The target is a DUF5071 domain-containing protein from Paenibacillaceae.

Target sequence: MDIKELVPKHKSDFDRINDLKKLSLDQIRPILPDLLEWLQDINWPIAIEVEEILIGFQEELVPHLKNIFNVVDGQWKYFLLYGLIKRLPDEVLVELKEDLERMLYYPTRDEIDEELDDILKKLLQRIM

Starting binder sequence: MTKEEKEIALLKKYVALLRAEDAYYRAGGTDTSKFPYANSPEMKEQRRVLRRLYGAPIGFADLPTAEELEQ

The predicted pose of the binder on its target:
Amino acid sequence: MDIKELVPKHKSDFDRINDLKKLSLDQIRPILPDLLEWLQDINWPIAIEVEEILIGFQEELVPHLKNIFNVVDGQWKYFLLYGLIKRLPDEVLVELKEDLERMLYYPTRDEIDEELDDILKKLLQRIM
Amino acid sequence: MTKEEKEIALLKKYVALLRAEDAYYRAGGTDTSKFPYANSPEMKEQRRVLRRLYGAPIGFADLPTAEELEQ
Repeated sequence: MDIKELVPKHKSDFDRINDLKKLSLDQIRPILPDLLEWLQDINWPIAIEVEEILIGFQEELVPHLKNIFNVVDGQWKYFLLYGLIKRLPDEVLVELKEDLERMLYYPTRDEIDEELDDILKKLLQRIM
Repeated sequence: MTKEEKEIALLKKYVALLRAEDAYYRAGGTDTSKFPYANSPEMKEQRRVLRRLYGAPIGFADLPTAEELEQ
């Protein structure tokens, strides 16, 4: 089976979520970037379940999160910071230090619009 | 309309849209174009108002009812 076929098809695709829960982390790993797209809005029905699948990957999320920090979508960054990223252990969070500092001190327009400074300060305090 | 009344109206519209979309898919719908994803200024503002009301992001299961928004 092509693992890409298990990426959720829409905001309420719990059937694909249930299929993913039966697989090992190794089997899911190739679609991590696709799954992260389902965290663009935590209000979506499947979003919390997708976050629960993703949290198990720990430091493997770091390269993908760095890519998202360069996308012009401040609300996606907001939901990631308050959800998945906040739940990462300090030793993984430290790998994002430069990205968190960049967003705090040199924010792009999309980041300013979402008022990220409070969460960024809290996360940076954890790894000072 | 007051700012508060405008924000409540925005949230009622947003929550109704999210619930209607969910109901469509649960009934077996597959046409995502019936509920186009909108990163419109209005939808971005709806999300900001919602998270300000609760002081945090909330999930689908915790979305308020129309009656709760009117209290």

Every structure and effect on binding described here was computed, not measured.

The first design carried Y25P, Y37G and A56M. In the starting binder, Y25 on helix 1 lay against target H10 and S12, while loop residues Y37 and A56 rested on target W44 and grazed target Y78, respectively. The predicted verdict was a large loss. P25 kept only H10, G37 left the target, and M56 added nothing. Proline probably disturbed the helix while removing a broad aromatic surface, although its effect was not isolated.

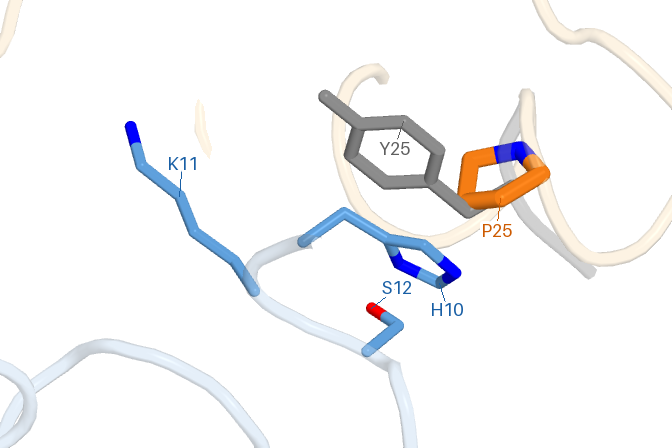
Y25P beside target H10, K11 and S12, with the old side chain gray, the new one orange and target residues blue. Only one of the repeated predictions is pictured each time, with dashes for its possible hydrogen bonds; the text goes by what most predictions agree on, which may be fewer bonds.

The starting binder, still the incumbent, next received R47M and L50N on helix 2. R47 had formed a salt bridge with target D41, hydrogen-bonded to Q75 and leaned on F79; L50 had only brushed target N43. With these edits, the modelled association seemed to deteriorate sharply. M47 touched the same neighbours without either polar bond, and N50 stayed marginal, suggesting that filling the space could not replace arginine's charge and hydrogen bonding.

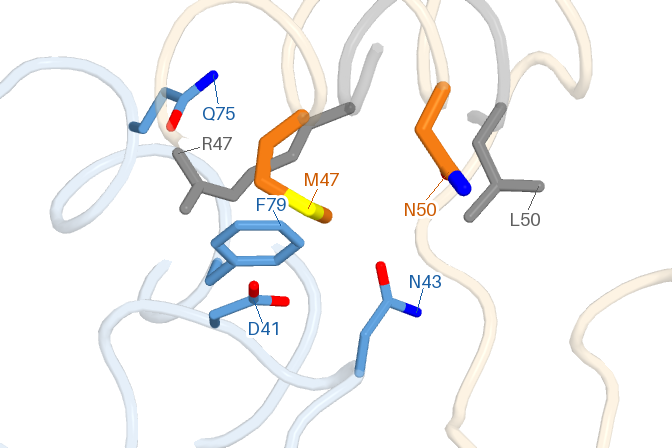
R47M and L50N with target D41, N43, Q75 and F79.

L18E and Y25D on helix 1 came with R48E on helix 2. L18 had skimmed target N43, Y25 had covered target H10 and S12, and R48 had paired with target E114. The prediction was that the target would find this binder a far looser partner. No reliable bound arrangement emerged, so the new contacts were unknown. Repulsion between E48 and target E114 was one plausible contributor.

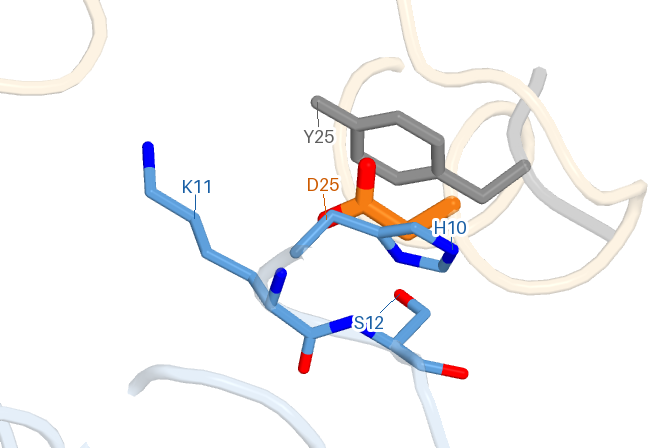
Y25D laid onto the earlier design's pose, near target H10, K11 and S12.

Another design combined E21S, R26E and R47A. On helix 1, E21 had formed a salt bridge with target K11 and R26 had lain against target F14, while R47 on helix 2 had bridged to target D41. Here the edits greatly lowered predicted binding. All three replacements made only glancing contact. Binder N39 gained hydrogen bonds to target K11 and D41, but these apparently could not make up for the lost charge pairs.

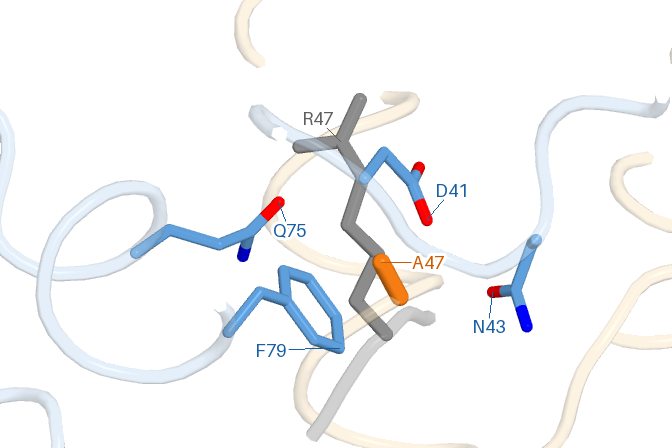
R47A among target D41, N43, Q75 and F79.

E7D, Y37D and V49A followed. Neither E7 on helix 1 nor V49 on helix 2 had made lasting contact, whereas loop residue Y37 had rested on target W44. This variant's predicted binding outperformed the incumbent's, and all three edits were carried forward. None of the new residues held on to the target, but binder R51 gained a salt bridge to target E115 and binder F60 reached target N43. The benefit may have been indirect and could not be assigned to one edit.

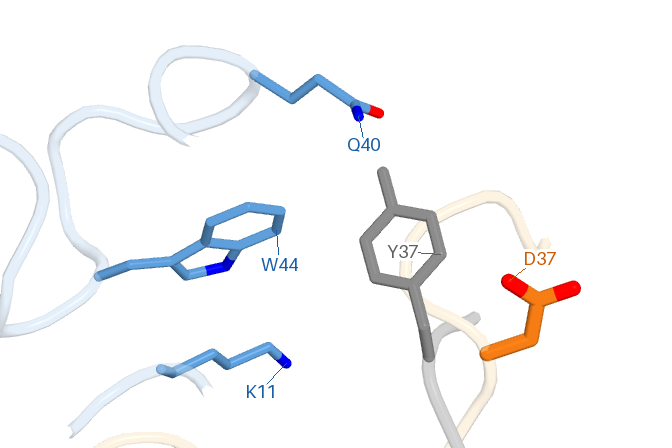
Y37D with target K11, Q40 and W44.

On the new incumbent, E21Q and D22N turned neighbouring helix 1 acids into amides. E21 had paired with target K11, and D22 had hydrogen-bonded to target S12 and touched P45. The computed verdict was a heavy loss. N22 kept the aspartate's contacts, while Q21 held K11 through a hydrogen bond alone. The missing salt bridge was the likelier cause, though binder F60 also slipped off target N43.

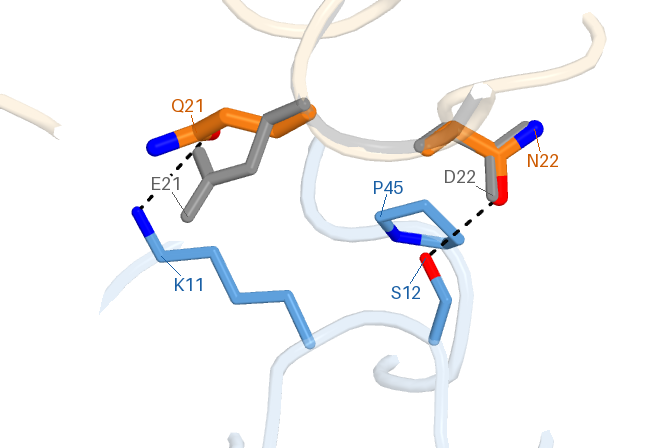
D22N and E21Q beside target K11, S12 and P45.

D22K was paired with R51K. D22 had contacted target S12 and P45; R51 on helix 2 had lain against target Y78, bonded to the E114 backbone and bridged to E114 and E115. With the lysines in place, the modelled association appeared much weaker. K22 lost S12, and K51 lost E115 and its close fit against E114. Arginine's broader charged group may have served the adjacent acids better, but either edit could have been responsible.

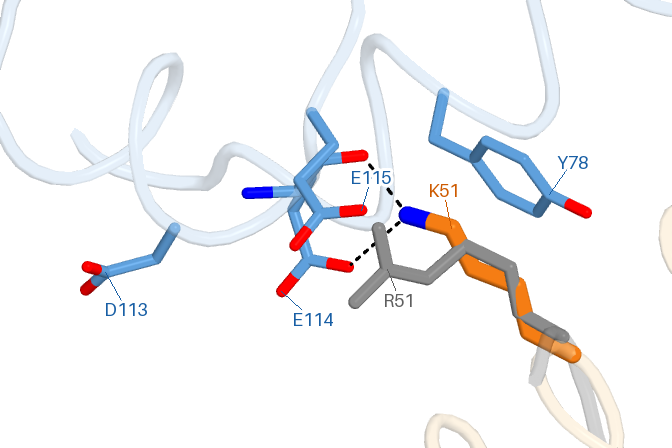
R51K with target Y78, D113, E114 and E115.

The next design contained D22R, K44R and P57K. D22 had bonded to target S12, K44 on helix 2 had made a backbone hydrogen bond with target Q75, and loop residue P57 had nestled against target Y78, F79 and Y82. So edited, the binder was expected to be a much looser partner. R44 gained a salt bridge to target D73, but R22 lost S12 and K57 made no lasting contact. A flexible, charged lysine probably suited the aromatic patch poorly.

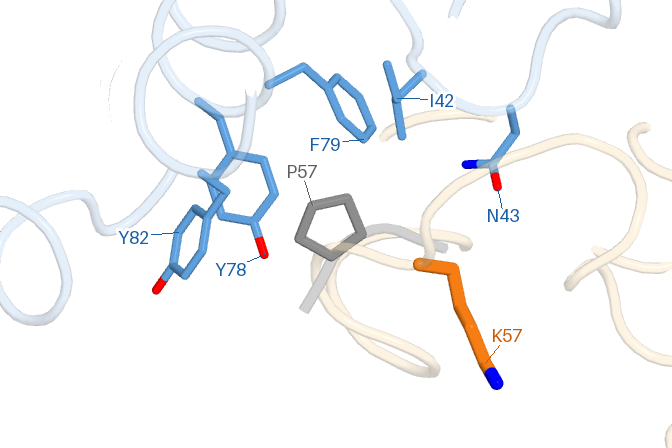
P57K near target I42, N43, Y78, F79 and Y82.

R47H and I58T changed the arginine that had engaged target D41, Q75 and F79, and a loop residue with a backbone hydrogen bond to target N43. Here the edits lowered computed binding steeply. H47 kept Q75 and F79 and added target Y78, but lost D41; T58 merely brushed target I42 and N43. Histidine, shorter and mostly neutral, seemed unable to supply the salt bridge, and new contacts elsewhere did not compensate.

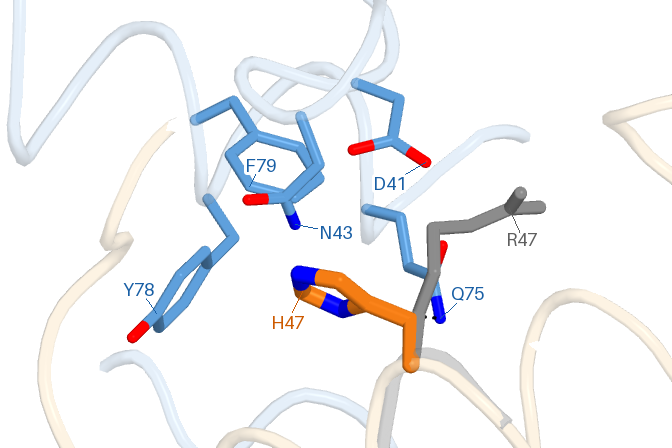
R47H among target D41, N43, Q75, Y78 and F79.

R26K and A61T came next. In the incumbent, R26 on helix 1 only grazed target F14, and loop residue A61 had no persistent partner. The variant's predicted binding paralleled the incumbent's, and neither edit was kept. K26 still grazed F14 and T61 stayed free, consistent with peripheral positions that tolerated modest changes.

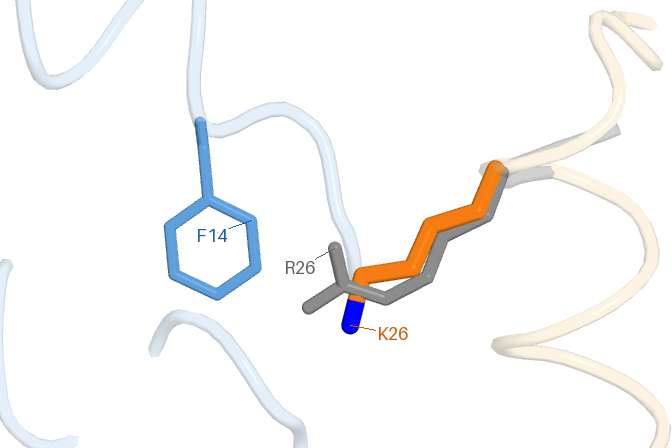
R26K beside target F14.

K44S and R47T placed small hydroxyl side chains on helix 2, where both old residues had contacted target Q75 and R47 had also reached target D41 and F79. The predicted verdict was a large loss. Both replacements hydrogen-bonded to Q75, but T47 reached neither D41 nor F79, and binder R51 lost target E115. Satisfying Q75 alone was apparently insufficient.

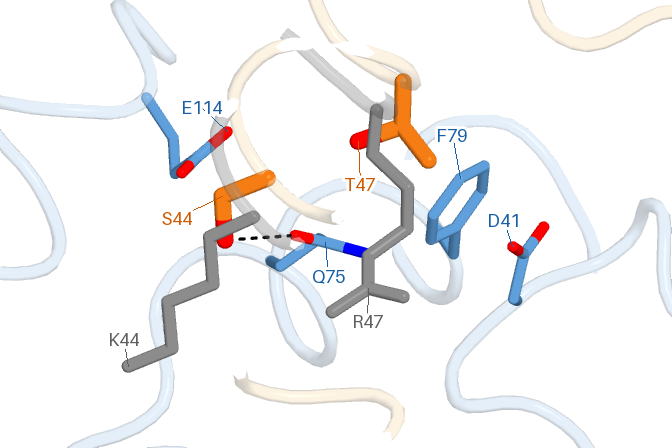
R47T and K44S with target D41, Q75, F79 and E114.

On the same helix, K44Y and R48D replaced residues that had met target Q75 and E114, respectively. With this pair, the computed association seemed to deteriorate badly. Y44 preserved the Q75 contacts and added a hydrogen bond to target D73. D48 bonded to Q75 but put a negative charge near E114, so turning attraction into repulsion was the likeliest explanation.

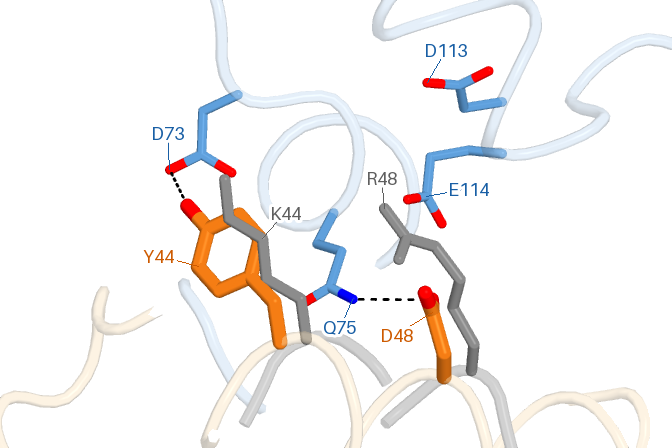
K44Y and R48D near target D73, Q75, D113 and E114.

A56P and I58K altered the loop after helix 2, where A56 had skimmed target Y78 and I58 had made its backbone hydrogen bond with target N43. The target was predicted to find this binder a tighter partner, and both edits joined the incumbent. P56 settled against target Y82, while K58 only brushed target I48. Binder P57 exchanged Y82 for target I42, binder L63 reached N43, and the R51 bridge to target E115 and F60 contact with N43 disappeared. Consecutive prolines may have stiffened the loop in a useful shape, though neither edit was tested alone.

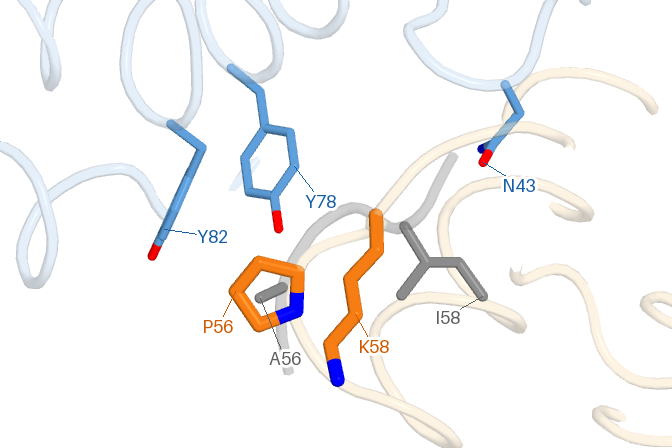
A56P and I58K with target N43, Y78 and Y82.

That incumbent then received D22Q and P57S. D22 had contacted target S12 and P45, and P57 had sat against target I42, Y78 and F79. Here the edits kept predicted binding about steady and were not adopted. Q22 retained only P45, S57 traded its packing for a hydrogen bond to target N43, and binder F60 regained N43. The gains may have offset the losses; neither old residue appeared indispensable.

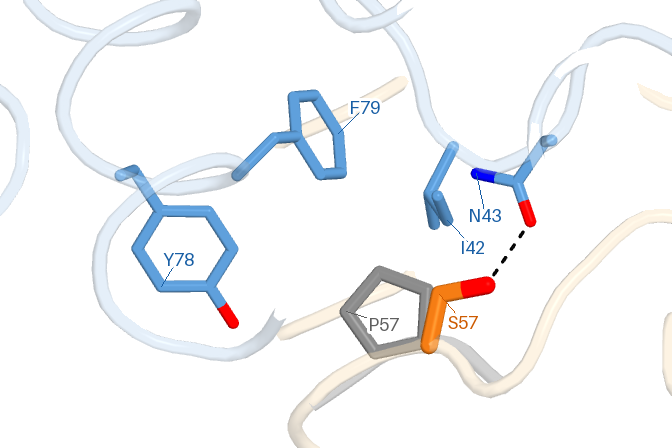
P57S among target I42, N43, Y78 and F79.

D22L and R47Q removed the charges from the binder's partners for target S12 and D41, respectively. This variant's computed binding fell far short of the incumbent's. L22 hardly met target S12 and F14, while Q47 touched target D41 and F79 without the salt bridge or the Q75 hydrogen bond. Binder R51 also lost its bond to the target E114 backbone. Earlier results pointed to the missing arginine as a probable cause.

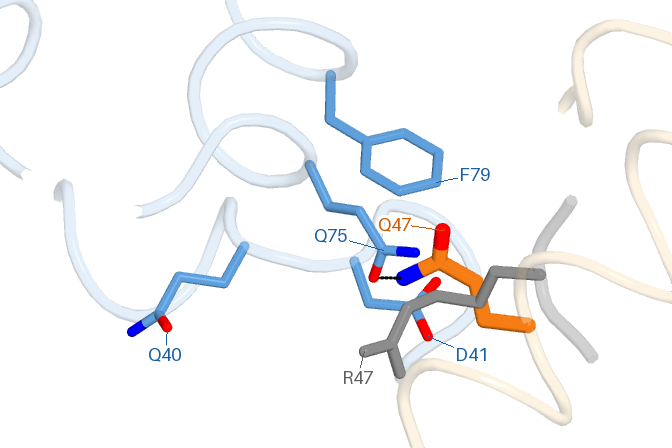
R47Q with target Q40, D41, Q75 and F79.

L18V and D22W both lay on helix 1, where L18 now rested on target N43 and D22 still met target S12 and P45. The modelled verdict was a loss. V18 scarcely reached N43, W22 kept only P45, and binder P57 lost target I42. The shorter, less helix-friendly valine and the bulky tryptophan may each have worsened the fit.

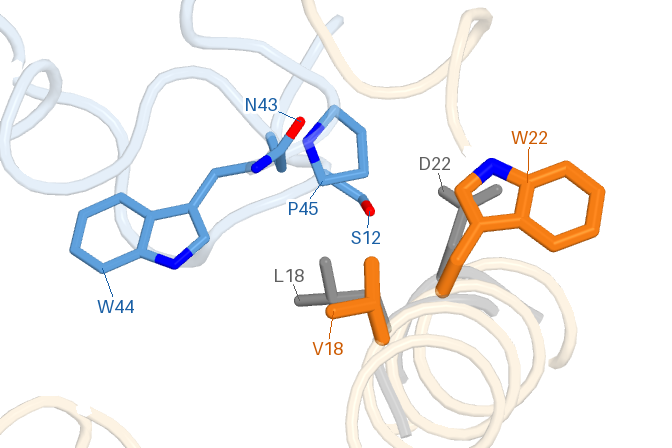
D22W and L18V beside target S12, N43, W44 and P45.

G59Y and L63Y put tyrosines into the loop following helix 2. G59 had lightly touched target I42, N43 and I48, and L63 had leaned on N43. The target was expected to find the result a far looser partner. Yet Y59 lay against I42 and I48 and hydrogen-bonded to target E51, while Y63 bonded to N43, although binder L18 lost that residue. The contacts did not explain the outcome; the loop may have needed glycine's backbone freedom.

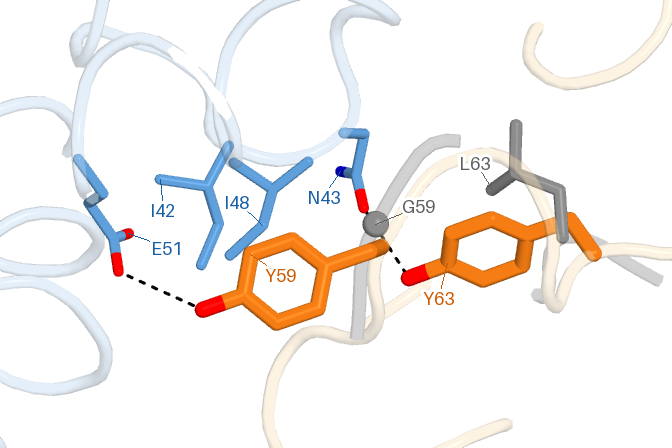
G59Y and L63Y with target I42, N43, I48 and E51.

E21R and F60K replaced the helix 1 acid paired with target K11 and the loop aromatic resting on target P45. Here the edits lowered predicted binding drastically. The complex could not be modelled with confidence, leaving no contacts to inspect. Placing arginine opposite K11 and removing a nonpolar partner from P45 were both plausible penalties.

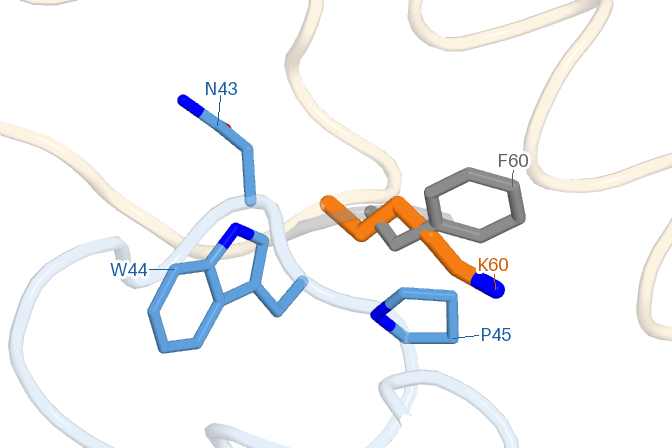
F60K near target N43, W44 and P45.

The best design overall carried E7D, Y37D, V49A, A56P and I58K. It was predicted to bind better than the starting binder, with a confidently modelled interface.

Final binder sequence: MTKEEKDIALLKKYVALLRAEDAYYRAGGTDTSKFPDANSPEMKEQRRALRRLYGPPKGFADLPTAEELEQ

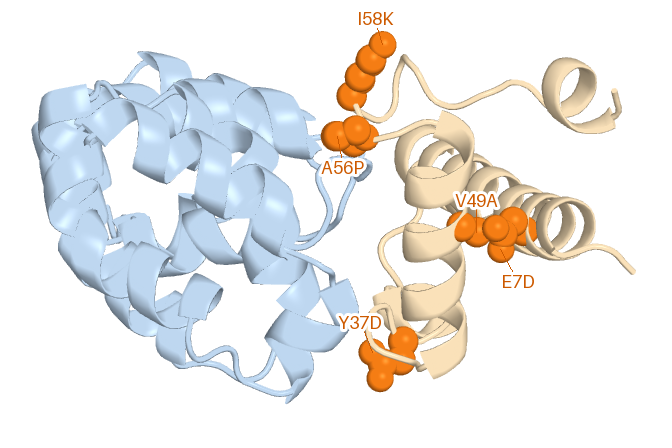
The final complex, with the target pale blue, the binder pale orange and side chains that differ from the start as orange spheres.

The predictions favored matched charges on the binder's helices, though edits always came in groups and individual roles remained inferences. The best-supported choice was arginine at binder position 47, spanning target D41, Q75 and F79: every replacement lost the salt bridge, and every design carrying one fared far worse. Also favored were binder E21 opposite target K11, and binder R48 and R51 beside target E114. Around these, binder Y14, never edited, hydrogen-bonded to target D41 and N43, binder K44 met target Q75, and the binder's aromatic Y25 and F60 covered target H10 and P45, respectively.

In the binder's loop, the predictions favored compact prolines at 56 and 57 against target I42, Y78, F79 and Y82, with glycine at 59 and leucine at 63. Designs carrying Q22 with S57, or K26 with T61, were tolerated. The computed results argued against neutralizing or reversing the paired charges, putting proline within helix 1, placing lysine at 57 or 60, and crowding the loop with tyrosines, even where that added contacts.